How does a small protein grip a surface with few charges to pair with? The site on this DinB-like domain-containing protein from Chloroflexota is a helix rich in glycine and alanine, flanked by largely nonpolar loops. Our binder is a helical miniprotein of 65 residues. All structures and changes in binding described here are computed, and none has been confirmed by measurement.

Target sequence: MDTKTFIIATNGRLKWWLHHTLEDLRHEQLDYRTPLIDDRPIADVAMHATVILLGNALVAAGKHWSLEEYPLDGWPPKIAKPDSAAALVATLDELLAQVDEVVSRFSDDDLDKEITFSWGQQQAGDALSTGLVHALTHAGGIAGIRALGGFPVPSGY

Starting binder: MPYTEEEIKEIAEKYIELYKKEMGDNKSPMKVRMFVGAFASKVNDNASKEDILKSAEEVLKFLKQ

Here is the predicted structure of the unmutated complex.
Amino acid sequence: MDTKTFIIATNGRLKWWLHHTLEDLRHEQLDYRTPLIDDRPIADVAMHATVILLGNALVAAGKHWSLEEYPLDGWPPKIAKPDSAAALVATLDELLAQVDEVVSRFSDDDLDKEITFSWGQQQAGDALSTGLVHALTHAGGIAGIRALGGFPVPSGY
Amino acid sequence: MPYTEEEIKEIAEKYIELYKKEMGDNKSPMKVRMFVGAFASKVNDNASKEDILKSAEEVLKFLKQ
């Protein structure tokens, strides 16, 4: 398996984990939060994880990451906040498909390039890896928030 | 027997009290996630309240090392 194919497969595992952690959420639970783990509602944690990954992918591809469209904090202003778990999953899947599209265009050498971010320089492959690990960490955080809230993931953690 | 949502919340409150007692208000994200992950796992396994709270003490002993 080449590196590009591995990254796309790993993004597919992230998609699965986000679907898993959002399983059977009721409408009102999208806004549940607990300060012990994260101070954001469940829906906002899932969106943040996905937006940061997309932003990292765009910059790694030499594209512009608009922080006005895809902010580091808060909800993306051009995306209507979903009112169901199914709508949230569909919205996240659209963003994750953009990650796959961006990564699919990488050459073998593109992943080794030094990319300038606002916080410093990083290799493109390292930036993508960081985005994926960050997103998976938030998916685990959602499962914990749910358990503390009394509505754990039905199929298990 | 699966717990109701309210029963889980009541157990979670006592579980969190044990963390605050031993760790104070200082939170490492990694330590908090390990502690809460253990809770989530025990609840999904239908562990008794007593076993959940005993598990909290064991996890806290590990986290204080």

The binder faces the site with its first two helices. Each variant is compared with the parent, the best design up to that point. Replacements are always in the binder, and target residues are marked as such.

Problem: V36, on helix 2, rests against target I37, G144 and L148, while E13 and V59 make no lasting target contact. Is the E13M, V36I, V59F variant predicted to bind worse than the starting design?

Solution: No, it's better, and it becomes the parent. I36 trades target I37 for I145 while keeping G144 and L148, and binder I16 gains target P35. M13 and F59 stay off the interface. The larger isoleucine may fit more snugly, though this variant cannot separate the three replacements.

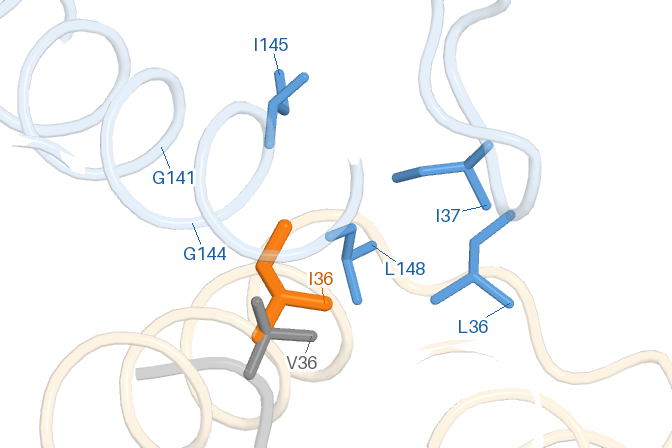
V36I near target G144, I145 and L148, with the old side chain gray, the new one orange and target residues blue. Throughout, dashed lines are the polar contacts of just the one model drawn; only those that persist from model to model count as bonds in the text.

Problem: I8, on helix 1, lies against target G150 and P152. Which way does predicted binding move with I8H?

Solution: Sharply downward, with no reliable bound structure. A polar imidazole is probably a poor substitute for hydrocarbon against glycine and proline.

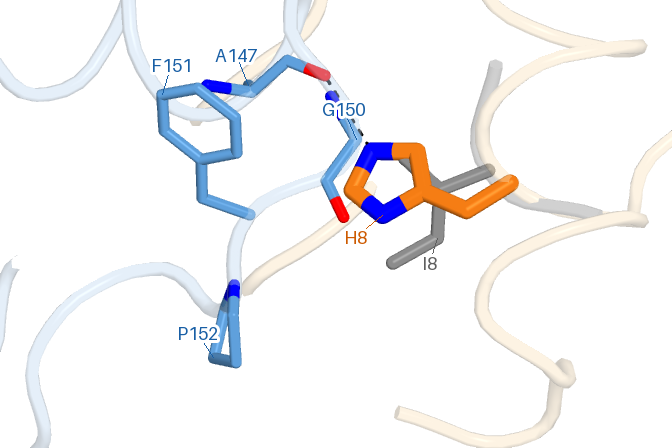
I8H beside target G150 and P152.

Problem: I36 contacts target G144, I145 and L148. Is I36V tolerated without loss of predicted affinity?

Solution: No, affinity is lost. Valine returns to target I37 and gives up I145, while binder I16 loses target P35 and binder K20 loses target L36. This lone reversal shows that the model prefers isoleucine, likely because its extra carbon fills space against the target helix.

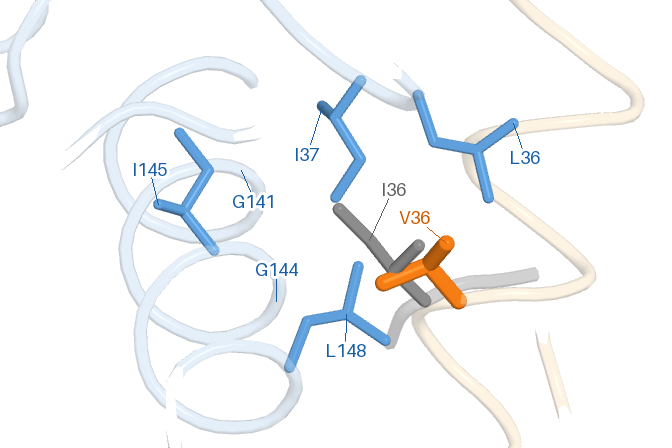
I36V among target I37, G144, I145 and L148.

Problem: G37, on helix 2, only grazes target G144. If the binder carried G37F, would its predicted binding get stronger?

Solution: No, it would stay about the same, so the parent stands. The ring reaches target G140, A143 and Y157, but the added contact brings no clear benefit.

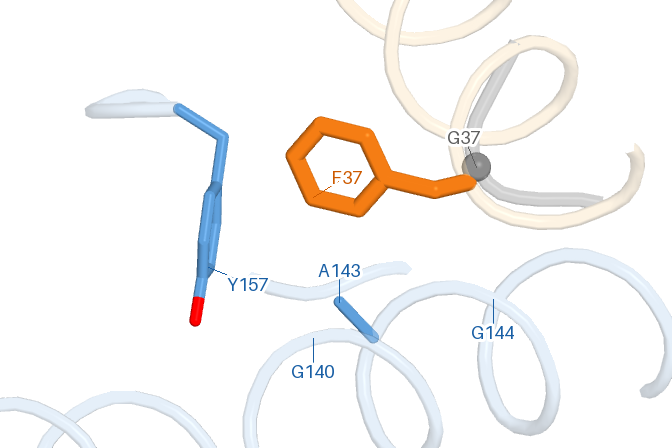
G37F with target G140, A143 and Y157.

Problem: K9 touches target G149, Y19 leans on target L36, and G37 skims target G144. Is the K9V, Y19V, G37S variant expected to bind worse than the parent?

Solution: Yes, far worse, and the model cannot place it with confidence. Short, branched valines may miss the target and weaken helix 1, but serine's part is unknown.

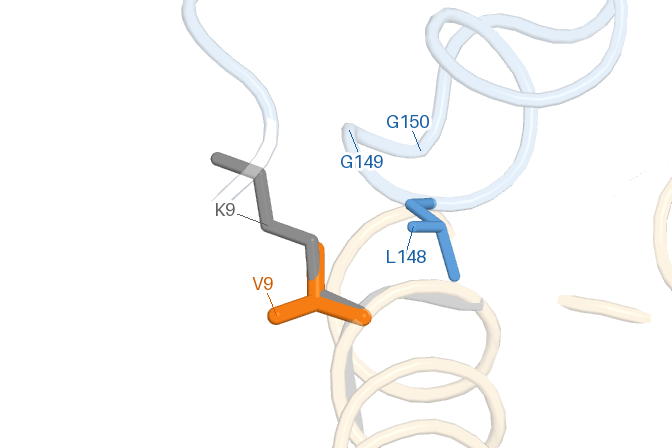
K9V near target G149, with the variant laid onto the parent's pose.

Problem: M30, on helix 2, has no consistent target contact. In which direction, if any, does M30N shift computed binding?

Solution: There is no appreciable shift, and the parent stays. Asparagine also sits clear of the target, which probably explains the indifference.

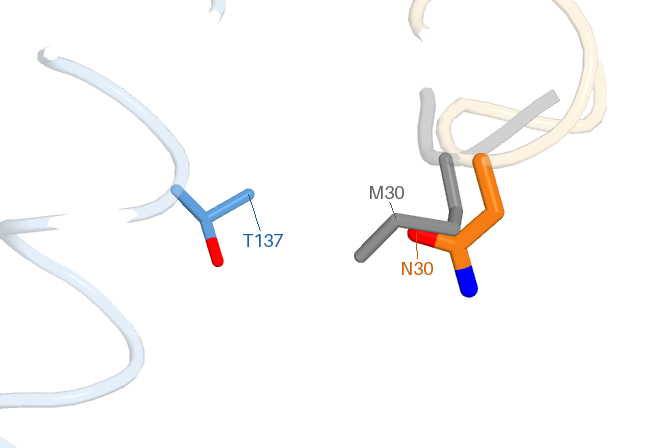
M30N with target T137.

Problem: P29 brushes target I37, M30 has no stable partner, and F39 covers target A147 and L148. Are P29R, M30L and F39Y tolerated together without loss of modelled affinity?

Solution: No, the loss is large. R29 meets target I37 but also approaches the like charge of target R40. L30 stays off the target, and Y39 keeps phenylalanine's partners. Charge repulsion or a hydroxyl in nonpolar surroundings could be responsible.

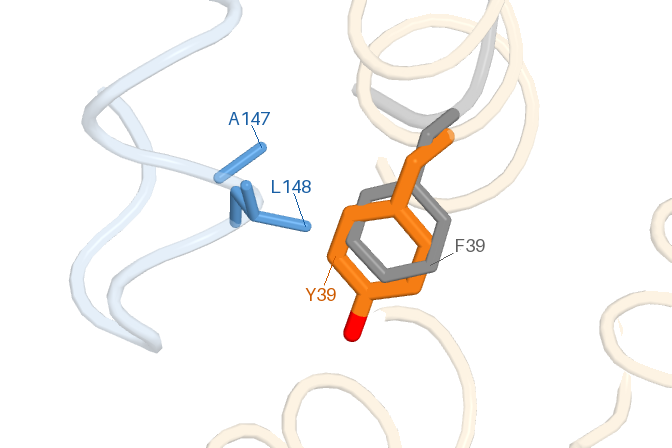
F39Y against target A147 and L148.

Problem: I8 sits on target G150 and P152, M30 is away from the interface, and G37 just reaches target G144. Would I8L, M30Q and G37Y strengthen predicted binding?

Solution: No, it would weaken instead. L8 keeps the same partners, Q30 finds none, Y37 meets target G140 and Y157, and binder A40 gains target A143. However, binder E5 loses its salt bridge to target R26, and binder K20 leaves target L36. The binder may have shifted, though no single replacement can be blamed.

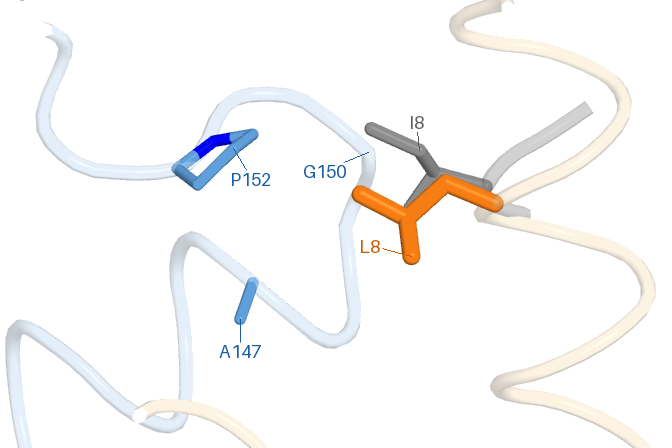
I8L beside target G150 and P152.

Problem: E5 pairs with target R26 and touches target G150, Y19 contacts target L36, and F39 lies on target A147 and L148. Is the E5A, Y19I, F39Y variant predicted to bind worse than the parent?

Solution: Yes, much worse, with no trustworthy docking. Alanine cannot form the salt bridge, and both aromatic contacts are altered, so several causes are plausible.

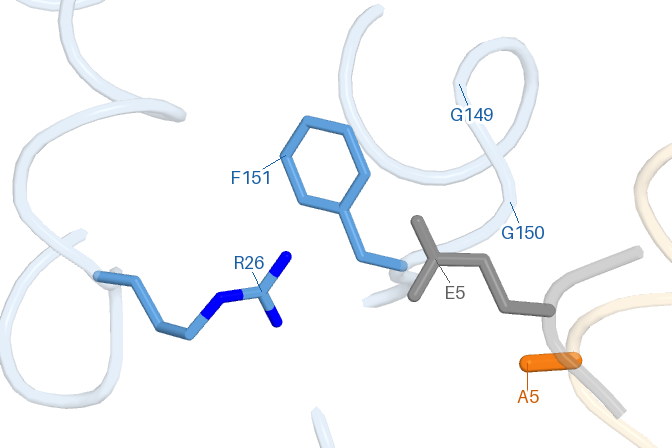
E5A near target R26 and G150.

Problem: E5 meets target R26 and G150, I8 meets target G150 and P152, and F39 meets target A147 and L148. Where do E5Q, I8M and F39G take predicted binding?

Solution: Steeply downward, leaving the bound position uncertain. Glutamine drops the charge, methionine is floppier than isoleucine, and glycine removes the ring while loosening the helix. Any of these could contribute.

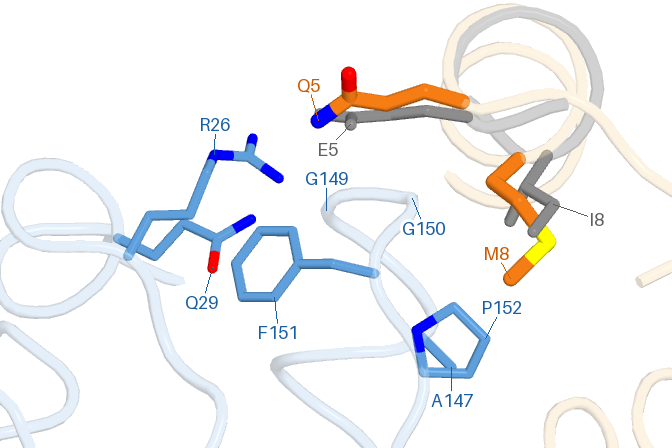
E5Q and I8M near target R26, G150 and P152, with the variant overlaid on the parent's pose.

Problem: I16 nestles against target P35, L36 and L148, R33 grazes target H138, and F39 rests on target A147 and L148. Does expected affinity survive I16F, R33E and F39Y?

Solution: No, it falls a long way, and no convincing complex emerges. F16 may be too bulky, and E33 puts negative charge in the neighborhood of target D38 and D39. F39Y again appears in a poor variant, but never on its own.

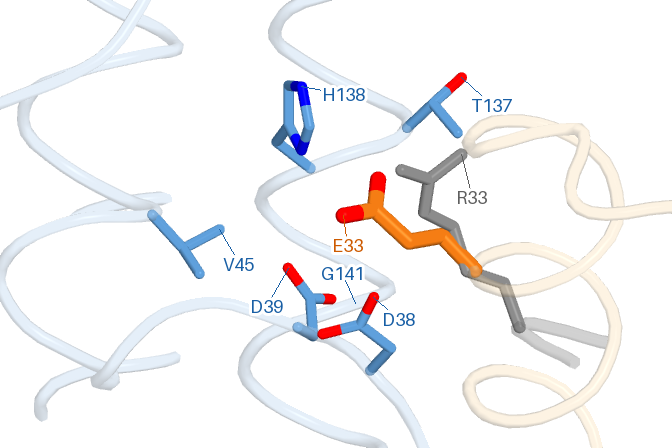
R33E with target D38, D39, T137 and H138.

Problem: Neither D25, in a loop, nor M30 holds on to the target, and G37 skims target G144. With D25N, M30S and G37F, would predicted binding get stronger?

Solution: Yes, it would, and all three pass into the new parent. F37 again lies on target G140, A143 and Y157, while N25 and S30 remain off the interface. G37F alone made little difference, so the gain seems to need one or both of the other replacements, for reasons the contacts do not reveal.

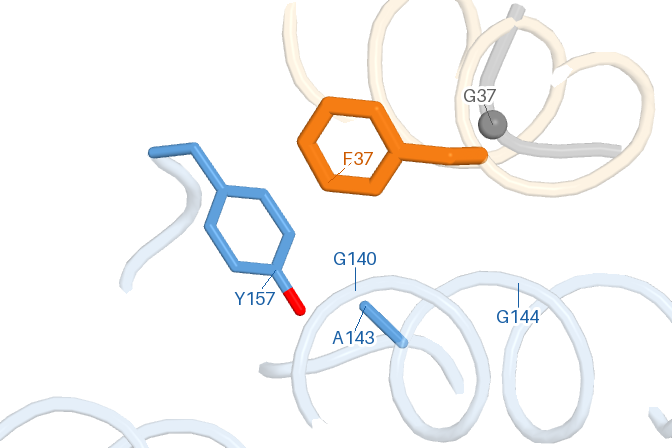
G37F beside target G140, A143 and Y157.

Problem: V32 touches target L36 and I37, I36 touches target G144, I145 and L148, and N44 touches target G156. Is the V32Q, I36V, N44A variant modelled as a worse binder than the parent?

Solution: Yes, by a wide margin, and its placement is unreliable. I36V was already unfavorable alone. A polar glutamine among hydrocarbons and the loss of asparagine's amide may add to the cost.

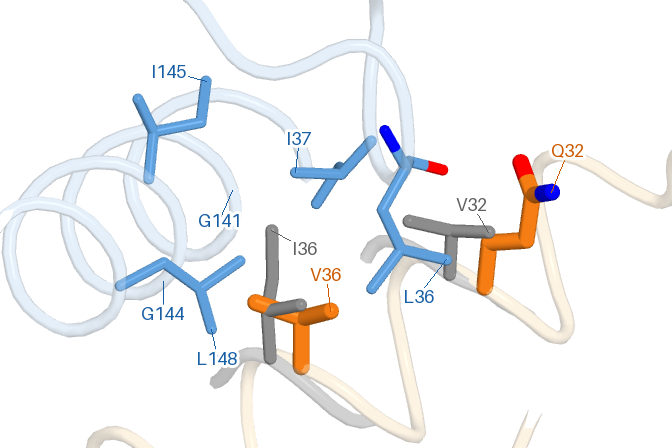
I36V and V32Q near target L36, I37, G144 and L148.

Problem: K20, on helix 1, lies against target L36. Which way does K20W move computed binding?

Solution: Upward, making this the parent. Tryptophan itself only brushes target L36. Binder R33 gains a hydrogen bond to target T137, while binder Y19 and V32 lose target L36 and binder I36 loses target I145. The benefit may come from a reseating of the binder, but the contacts do not settle it.

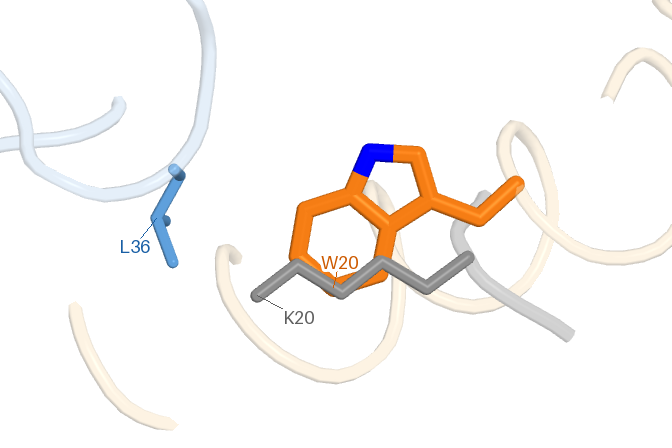
K20W next to target L36.

Problem: E5 contacts target G150, I36 contacts target G144 and L148, and A40 fits against target A143 and Y157. Are E5I, I36F and A40E tolerated without loss of predicted affinity?

Solution: No, affinity drops heavily, and the model finds no dependable arrangement. Phenylalanine may overfill the space at 36, while glutamate brings bulk and charge to a close, nonpolar contact. The effect of E5I cannot be separated from these.

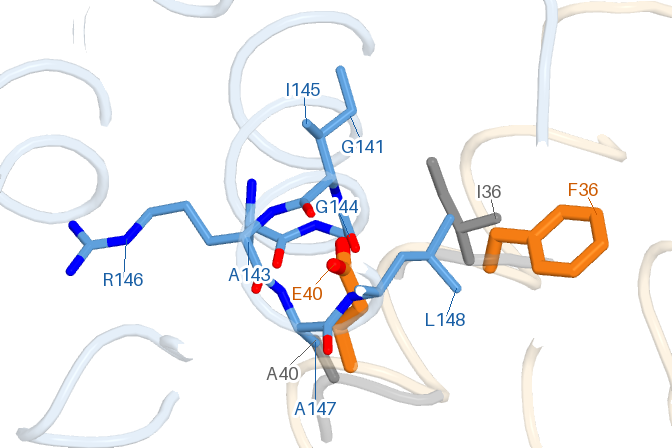
A40E and I36F near target A143, G144 and L148, with the variant superimposed on the parent's pose.

Problem: A12 sits against target L148, F37 spans target G140, A143 and Y157, and A40 shares the latter two. Would A12L, F37I and A40P strengthen expected binding?

Solution: No, it would weaken greatly, with no well-defined complex. Proline probably disrupts helix 2, leucine may crowd target L148, and isoleucine lacks the ring's reach.

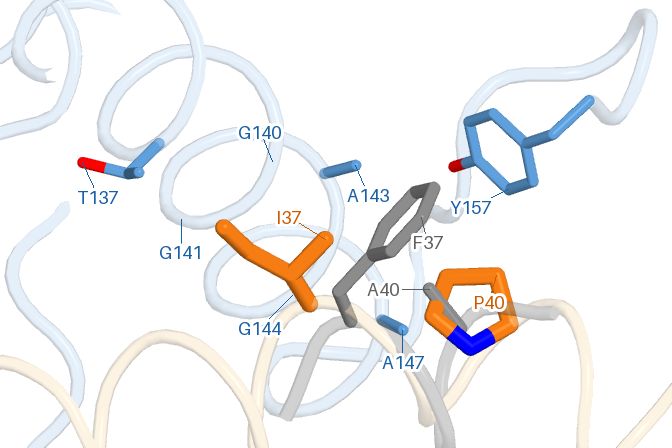
F37I and A40P with target G140, A143 and Y157.

The best design overall is the K20W variant, which also carries E13M, D25N, M30S, V36I, G37F and V59F. It is predicted to bind far better than the start, through a confidently modelled interface.

Final binder: MPYTEEEIKEIAMKYIELYWKEMGNNKSPSKVRMFIFAFASKVNDNASKEDILKSAEEFLKFLKQ

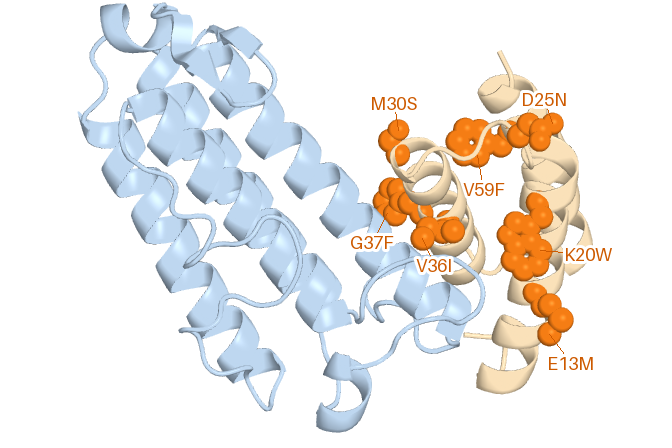
The final complex, with the target pale blue, the binder pale orange and side chains that differ from the start as orange spheres.

So what does this target want? The predictions favor a closely fitted, mostly nonpolar face. On binder helix 1, I8 covers target G150 and P152, small A12 meets target L148, and I16 bridges target L36 and L148. On helix 2, V32 meets target I37, while I36, F37, F39 and small A40 line the target's glycine-rich helix and nearby Y157. Single replacements support isoleucine over histidine at 8, isoleucine over valine at 36, and tryptophan over lysine at 20. Phenylalanine at 37 is part of a gain only in combination.

Polar residues hold the edges. Binder R33 hydrogen-bonds to target T137 and binder N44 to the backbone of target V153. Binder E5 and K9 rest on target G150 and G149, although the final model lacks the original salt bridge.

The predictions argue against polar groups in the nonpolar face, extra bulk at 12 or 40, proline or glycine in place of helix 2's packing residues, and positive charge near target R40. Most of these warnings come from combined replacements, so they remain inferences.